# Antibody Fv designs against a lactococcin 972 family bacteriocin

The target is a lactococcin 972 family bacteriocin from Streptococcus: MKKLRQFILLGTLLATTTYGITAFAATYGNNAHGVKNTEHFQLYYVGEAWTNQRGNSAWIKYYRNGSFIGSAVAYKDNWRTDNGKVYDSVTIWDSMNPWAPKTTFTYKL

The starting Fv, numbered sequentially along each chain: VH: QVQLVQSGAEVKKPGASVKVSCKAFGYTFTDYRIHWVRQAPGQGLEWVGWIAANKGYTNYAQKFQGRVTMTRDTSISTAYMELSRLRSDDTAVYYCARRGLFYNILDIWGQGTMVTVSS VL: DIQMTQSPSSVSASVGDRVTIACRASESIENGLNWYQQRPGKAPQLLIYAANNLQSGVPSRFSGSGSGTDFTLTINSLQPEDFATYYCQQYDGAHWTFGGGTKLEIK

Predicted starting complex, target first:
């Protein structure tokens, strides 16, 4: 069922991308320190986190029915001397069943 | 079949460096992250860090920061872990493991590489 | 970093027994915990993810429970192939950590 729905929706989303949106994304923070939630409609979520700030973290955490199911956590250790970003990501399956528990997320900048 | 195949055992002296390789088969290498996990003889598992095969982002355990370097060569689907300034307590089996495409799991593991550090 | 403490460090049991293995985190990790099995001389294999979800291909005699700081792995009706070492691992923090392991031995 998910494979068939994924295949059909993926094809529809690709056609929609030709004329519009294949995914919905929300970004919080900025290019140096932030998180992003991308929902690929009725297929999956991609969570991303990044920071270039030493001793600081950015994270995004996903929940289904109140239970934590996965996260992306970016933390740059204090002793790092480079100016680069640290980055993490996670992919979370979505449910196309309207009766299934809704996937939600929280984040920290 | 999906698998990770690691380089052979190494014997090193204290102060030297070692570079362990991990070659991926049967899947699109650039879609995944590779974790490194070590196990000293008779001891438990210790997380070393990970590298993202596509863009080369890394995350290292604090204990190894400054001594470990993780790299990859996407043209041969191979990840590398280099550990410098070796000490006798770095003697361990070093595993590479693939982070699964979904969730925060290590779903495929290499066979392990024994690194022995002795004077 | 988040420390993971496993108990017991070893347990002896017979085929058919029920065994419970504990894992405790130094701070709340919510459900951010995996369980791995390592047979002698082999690489670890994923058993349970997100505290209580069975990985594909893992027998139903395995189950996980707990949240926050206290977690358990339960094996019902032990089989000969279950004699191995078991590790918990947290992924709630940026740096992953493993428990010290629990060796399950045949009695």
């Amino acid at each position: 069922m998910k494979k068939l729905r994924q295949f059909i929706l993926l094809g529809t989303l690709l056609a929609t991308t030709t004329y519009g949106i294949t995914a919905f994304a929300a970004t919080y923070g900025n290019n140096a320190h932030g998180v992003k939630n991308t929902e690929h409609f009725q297929l999956y979520y991609v969570g991303e986190a990044w920071t270039n700030q030493r001793g600081n973290s950015a994270w995004i955490k996903y929940y289904r029915n109140g239970s934590f199911i996965g996260s992306a956590v970016a933390y740059k250790d204090n002793w790092r001397t480079d100016n680069g970003k640290v980055y993490d990501s996670v992919t979370i399956w979505d449910s196309m069943n309207p009766w299934a528990p809704k996937t939600t997320f929280t984040y920290k900048l | 079949q999906v698998q990770l195949v690691q380089s052979g055992a190494e014997v090193k002296k204290p102060g030297a460096s070692v570079k362990v390789s991990c070659k991926a088969f049967g899947y699109t290498f650039t879609d995944y992250r590779i974790h490194w996990v070590r196990q000293a003889p008779g001891q438990g598992l210790e997380w070393v860090g990970w590298i993202a095969a596509n863009k080369g982002y890394t995350n290292y355990a604090q204990k190894f920061q400054g001594r470990v370097t993780m790299t990859r060569d996407t043209s041969i689907s191979t990840a590398y872990m280099e550990l410098s300034r070796l000490r006798s307590d770095d003697t361990a089996v070093y595993y590479c493991a693939r982070r699964g495409l979904f969730y925060n799991i290590l779903d495929i593991w290499g066979q392990g590489t024994m690194v022995t550090v002795s004077s | 970093d988040i420390q993971m403490t496993q108990s017991p460090s070893s347990v002896s049991a017979s085929v058919g027994d029920r065994v419970t293995i504990a894992c405790r985190a130094s701070e709340s990790i919510e459900n951010g915990l995996n369980w791995y099995q390592q047979r002698p001389g082999k690489a670890p294999q994923l058993l349970i993810y997100a505290a209580n979800n069975l990985q594909s291909g893992v027998p139903s005699r395995f189950s996980g429970s707990g949240s926050g700081t206290d977690f358990t792995l339960t094996i019902n009706s032990l089989q000969p192939e279950d004699f191995a070492t078991y590790y918990c691992q947290q992924y709630d923090g940026a740096h992953w950590t493993f428990g010290g392991g629990t060796k399950l031995e045949i009695k």

Structures and outcomes alike are computed predictions, not laboratory measurements.

## Leucine in place of heavy Tyr57

With leucine at heavy 57, in CDR-H2, the design is predicted to underperform the starting Fv. Leucine still rests against target Tyr87 but may suit it less than an aromatic ring, and heavy Tyr103 loses contact with target Trp93. Tyrosine stays.

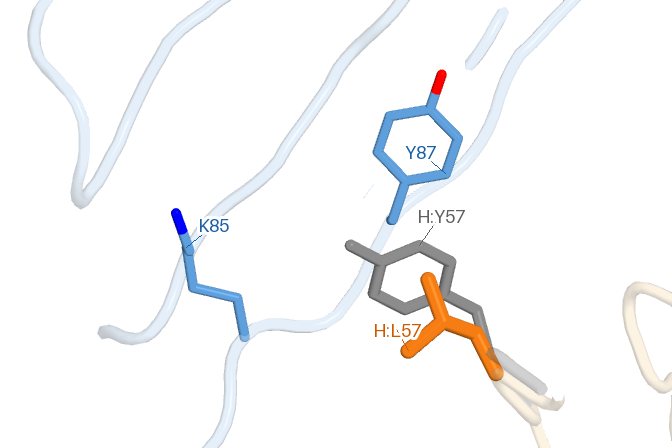
Leucine (orange) in place of heavy Tyr57 (gray), with target Lys85 and Tyr87 (blue). These views use one predicted model apiece and draw its polar contacts as dashes; the discussion ignores those that don't recur across predictions.

## Glycine in place of light Asn31

By the model's reckoning, glycine at light 31 makes a stronger binder, and it is carried forward. This CDR-L1 position goes from pressing on target Phe68 to grazing it, so the ring may benefit from extra room.

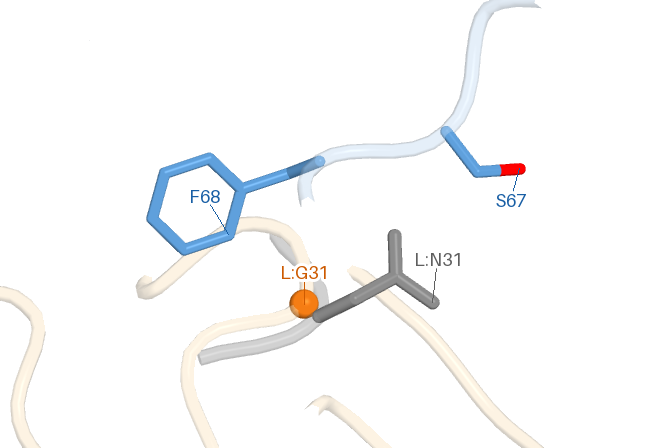
Glycine at light 31, with target Ser67 and Phe68.

## Phenylalanine in place of heavy Tyr57, aspartate in place of heavy Asn104

This design is predicted to bind far less tightly than the best design so far and is dropped. Heavy Phe57 still meets target Tyr87, and heavy Asp104, in CDR-H3, keeps the hydrogen bond to target Ser71's backbone. However, hydrogen bonds from heavy Arg33 to target Ser89 and from heavy Tyr103 to target Thr91 disappear, perhaps outweighing contacts gained elsewhere.

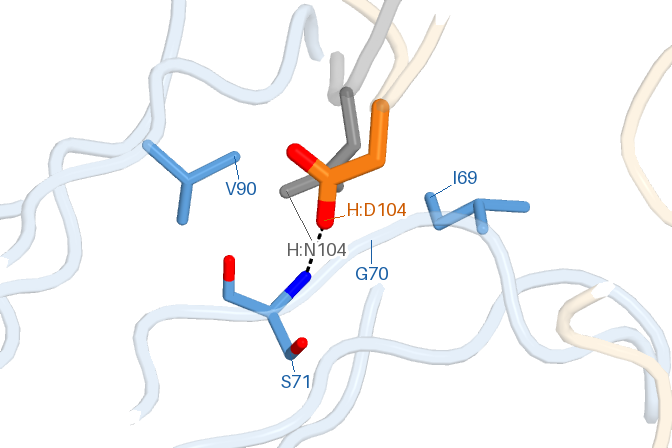
Aspartate at heavy 104, with target Gly70 and Ser71.

## Tyrosine in place of light Asp92

Tyrosine at light 92, in CDR-L3, improves predicted binding and is kept. Salt bridges from light Asp92 and light Glu30 to target Lys61 go, but tyrosine hydrogen-bonds to that lysine and lies against both it and target Phe68. Burying nonpolar surface probably repays the lost charge pairs.

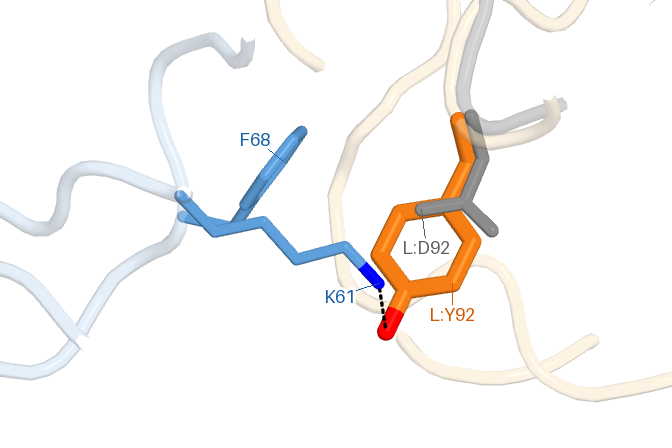
Tyrosine at light 92, with target Lys61 and Phe68.

## Methionine in place of light Ala94

Methionine at light 94, in CDR-L3, weakens modelled binding, so alanine stays. Alanine touches target Tyr75, while methionine also reaches target Ser57 and Val73. These added contacts do not explain the loss.

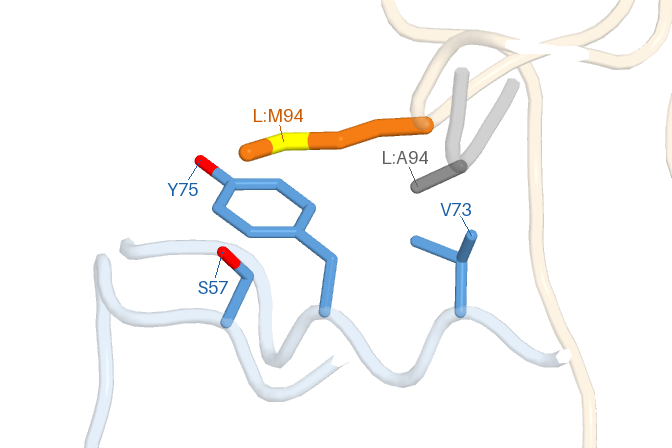
Methionine at light 94, with target Ser57, Val73 and Tyr75.

## Arginine in place of heavy Leu101, leucine in place of light Tyr92

Compared with the best design so far, this pair produces equivalent predicted binding and is not adopted. Heavy 101, in CDR-H3, only brushes target Thr91 either way. Light Leu92 loses the hydrogen bond but still covers target Lys61 and Phe68, and light Glu30 regains its salt bridge.

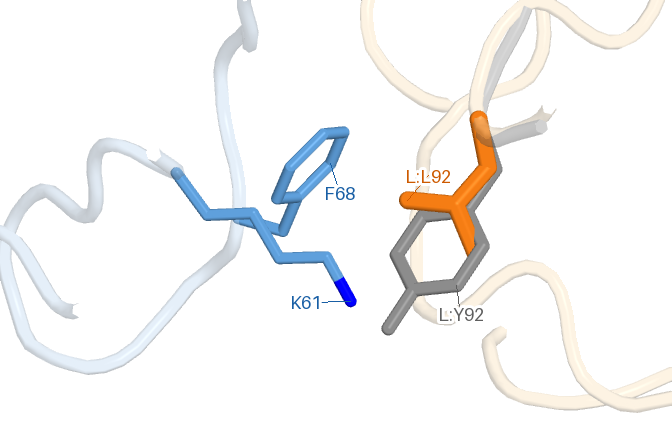
Leucine at light 92, with target Lys61 and Phe68.

## Proline in place of heavy Asn59

With proline at heavy 59, the Fv is predicted to perform like the best design so far. Neither residue at this CDR-H2 position holds a lasting target contact, though heavy Tyr57 parts from target Tyr87. Asparagine stays.

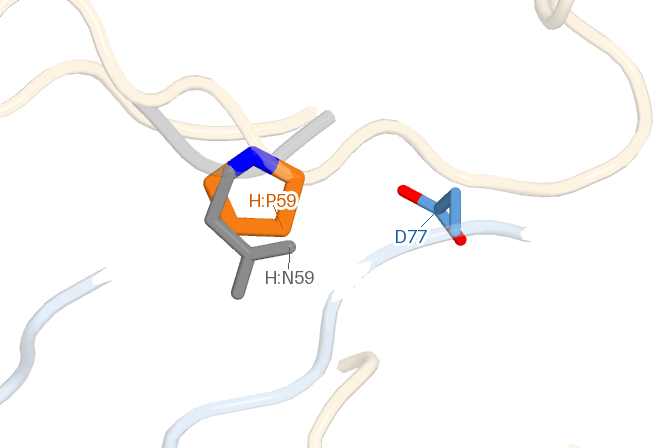
Proline at heavy 59, with target Asp77.

## Aspartate in place of light Glu30, tyrosine in place of light Ala94

The model rates this design a weaker binder, and it is set aside. Light Asp30, in CDR-L1, keeps the hydrogen bond to target Tyr63 but no longer lies against it. Light Tyr94 adds contact with target Val73 and a hydrogen bond to target Ser57. Either substitution could be responsible.

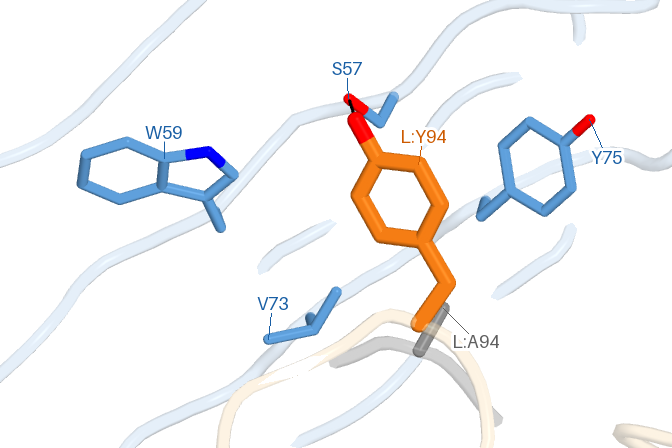
Tyrosine at light 94, with target Ser57, Val73 and Tyr75.

## Asparagine in place of heavy Arg33, aspartate in place of light His95

This design is expected to bind about as tightly as the best design so far, which stands. Heavy 33, in CDR-H1, loses its salt bridge to target Asp88 and hydrogen bond to target Ser89, while light 95, in CDR-L3, leaves target Tyr75. The contacts do not explain this tolerance.

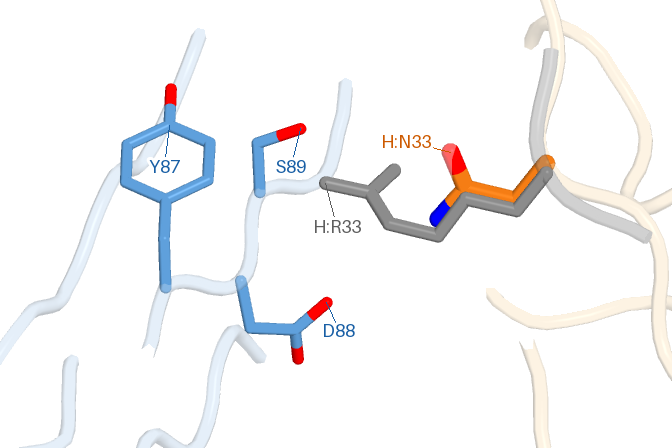
Asparagine at heavy 33, with target Asp88 and Ser89.

## Phenylalanine in place of heavy Tyr103, aspartate in place of light Glu30

Together these substitutions greatly impair predicted binding, and neither is kept. Light Asp30 retains glutamate's contacts here. Heavy Phe103, in CDR-H3, keeps the backbone hydrogen bond with target Thr91 but loses target Ile69, a possible contributor to the drop.

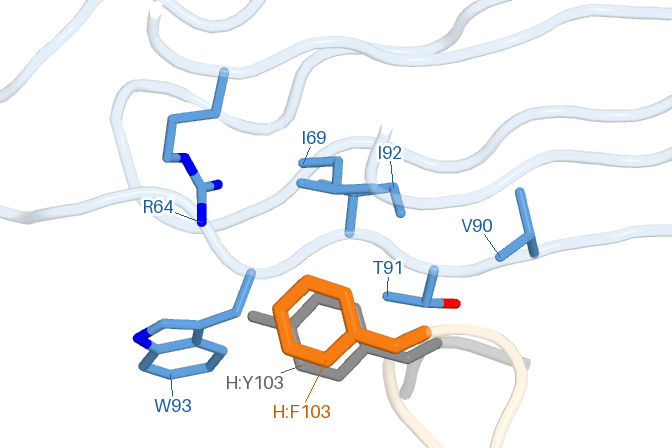
Phenylalanine at heavy 103, with target Ile69, Thr91 and Ile92.

## Histidine in place of heavy Arg33, phenylalanine in place of light Tyr91

This pair strengthens computed binding, and both are carried forward. Heavy His33 replaces arginine's contacts with a hydrogen bond to target Asp88. Light Phe91, in CDR-L3, stays against target Phe68 but lacks the hydroxyl that bonds to target Ile69's backbone. Heavy Thr58 gains hydrogen bonds to target Arg80, suggesting a better overall fit that cannot be credited to either substitution alone.

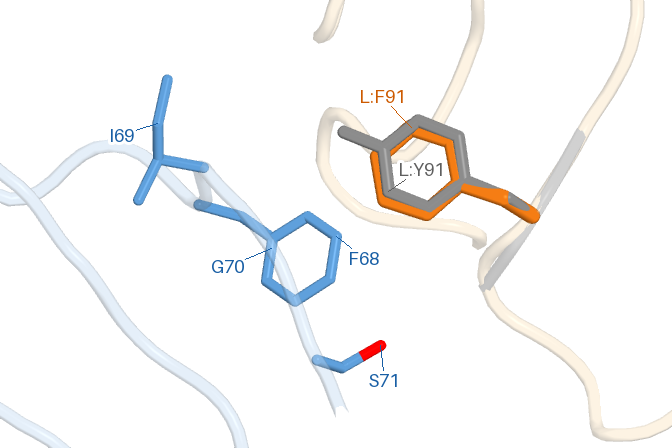
Phenylalanine at light 91, with target Phe68 and Ile69.

## Valine in place of light Gly31

Valine at light 31 produces much looser predicted binding, so glycine stays. Close contact with target Phe68 returns, but heavy Thr58 loses target Arg80 and heavy Tyr103 loses target Ile69. With asparagine also trailing glycine, this spot seems to favor minimal bulk or a flexible backbone.

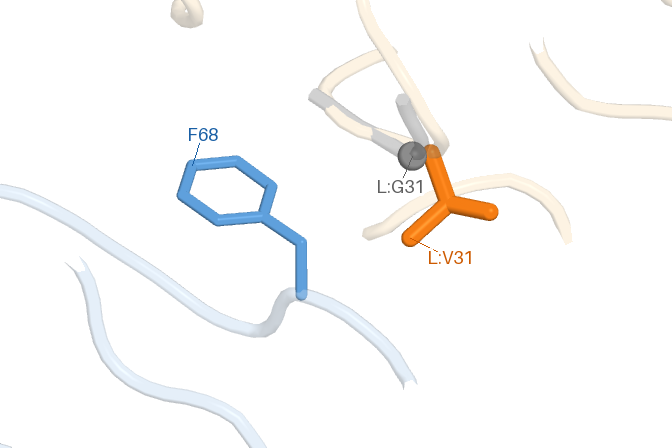
Valine at light 31, with target Phe68.

## Glutamate in place of heavy Asn59, isoleucine in place of light Asn53

This design is predicted to underperform the best design so far and is dropped. Heavy 59 and light 53, in CDR-L2, at most skim the target before or after. The cost may be indirect, as the heavy chain again loses those contacts with target Arg80 and Ile69.

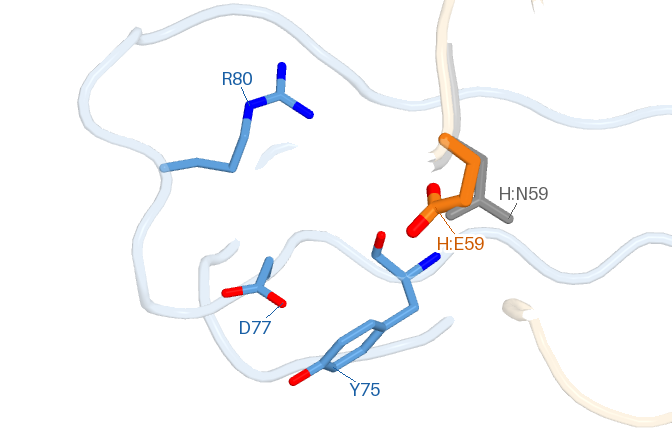
Glutamate at heavy 59, with target Tyr75, Asp77 and Arg80.

## Aspartate in place of light Tyr92

By the model's reckoning, restoring light Asp92 gives a weaker binder, so tyrosine stays. Aspartate touches target Phe68 and forms a salt bridge with target Lys61 without lying along it, and heavy Thr58 loses target Arg80. Again, covering the lysine appears more useful than pairing its charge.

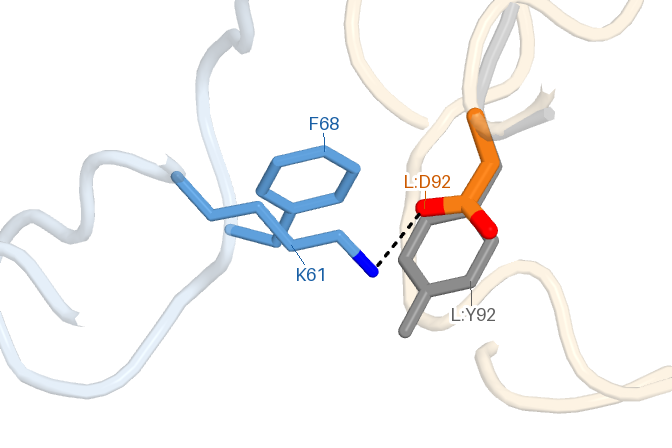
Aspartate at light 92, with target Lys61 and Phe68.

## Arginine in place of heavy Tyr103

The heavy Arg103 design is predicted to bind far less tightly and is discarded. Tyrosine nestles against target Ile69 and Ile92, hydrogen-bonds to target Arg64 and pairs backbones with target Thr91. Arginine merely grazes that threonine, and its charge probably suits neither the isoleucines nor the target's arginine.

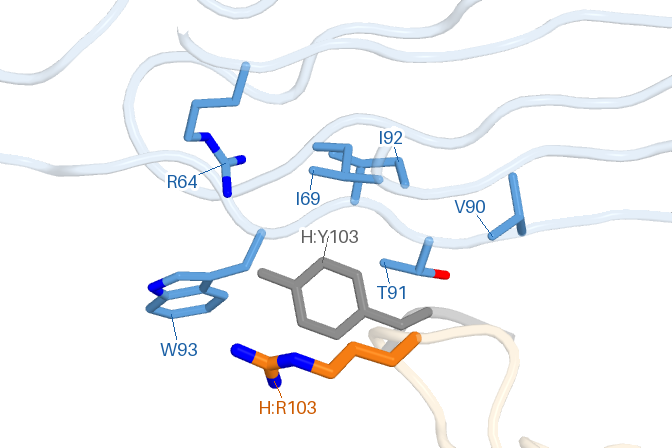
Arginine at heavy 103, with target Arg64, Ile69, Thr91 and Ile92.

## Phenylalanine in place of heavy Tyr57, asparagine in place of light Tyr92

These substitutions impair modelled binding and are not kept. Heavy Phe57 holds target Tyr87 but trades target Val86 for Lys85. Light Asn92 hydrogen-bonds to target Lys61 yet covers neither it nor target Phe68, and heavy Thr58 loses target Arg80. Any of these shifts could contribute.

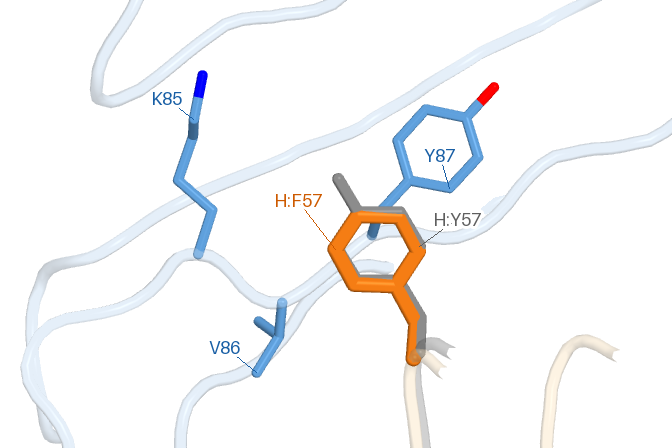
Phenylalanine at heavy 57, with target Lys85, Val86 and Tyr87.

## Methionine in place of heavy Tyr103, arginine in place of light Ala94

This pair sharply weakens predicted binding and is dropped. Heavy Met103 keeps the backbone bond but loses target Arg64 and Ile69. Light Arg94 still meets target Tyr75, though light His95 no longer does, and heavy Thr58 loses target Arg80. The substitutions' effects cannot be separated.

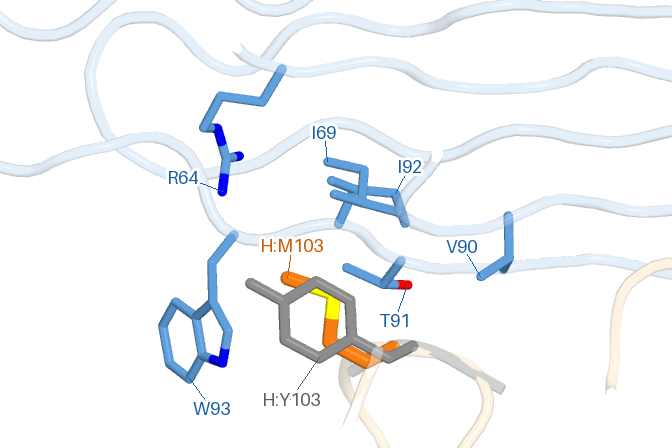
Methionine at heavy 103, with target Arg64, Ile69 and Ile92.

## Aspartate in place of heavy Thr58, tryptophan in place of heavy Tyr103

This pair produces predicted binding equivalent to the best design so far and is not adopted. Heavy Asp58, in CDR-H2, forms a salt bridge with target Arg80. Heavy Trp103 loses target Arg64 but keeps the backbone bond and spans target Ile69, Ile92 and Trp93. Tryptophan may stand in for tyrosine, or the salt bridge may mask a cost.

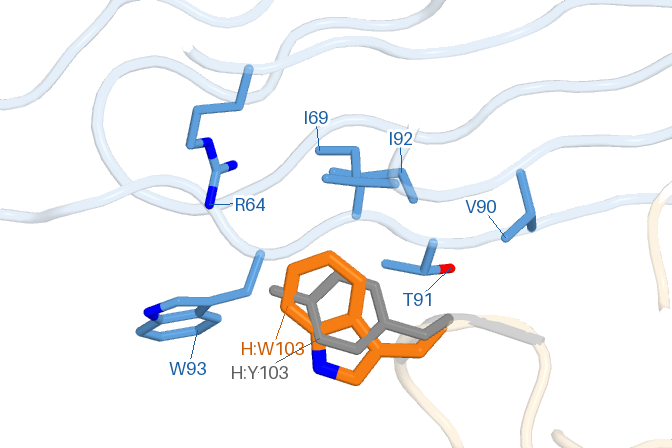
Tryptophan at heavy 103, with target Ile69, Ile92 and Trp93.

## The final design and what the target favors

The best design overall carries heavy His33 and light Gly31, Phe91 and Tyr92. Its interface is modelled with confidence, and it is predicted to bind far better than the starting Fv: VH: QVQLVQSGAEVKKPGASVKVSCKAFGYTFTDYHIHWVRQAPGQGLEWVGWIAANKGYTNYAQKFQGRVTMTRDTSISTAYMELSRLRSDDTAVYYCARRGLFYNILDIWGQGTMVTVSS VL: DIQMTQSPSSVSASVGDRVTIACRASESIEGGLNWYQQRPGKAPQLLIYAANNLQSGVPSRFSGSGSGTDFTLTINSLQPEDFATYYCQQFYGAHWTFGGGTKLEIK

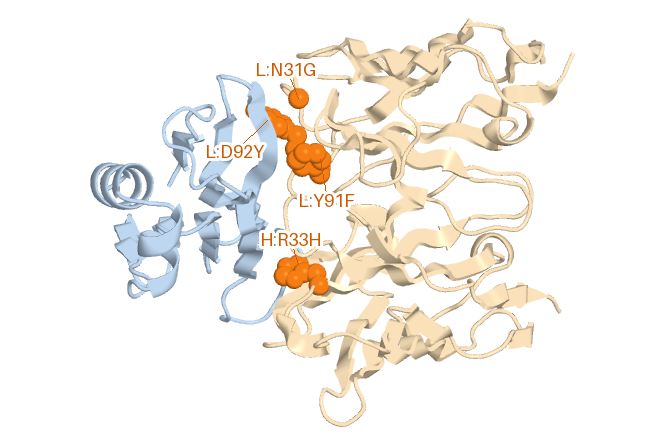
The final complex, with the target pale blue, the Fv pale orange and substituted side chains as orange spheres.

In the heavy chain, the predictions favor a large aromatic at 103, with tyrosine best supported, that reaches target Ile69 and Ile92 while pairing backbones with target Thr91. They also favor heavy Tyr57 against target Tyr87 and a hydrogen-bonding partner for target Arg80 at heavy 58. Heavy His33, Trp50 and Arg99 surround target Asp88, and heavy Phe102 meets target Trp93, though of these only position 33 is varied.

In the light chain, they favor glycine at 31 and a bulky uncharged residue at 92 covering target Lys61 and Phe68, alongside light Glu30 and Phe91.

They disfavor valine at light 31, aspartate at light 92, methionine at light 94, leucine at heavy 57 and arginine at heavy 103. Light Asp30, heavy Asp104 and other large residues at light 94 are suspect, but appear only in paired substitutions.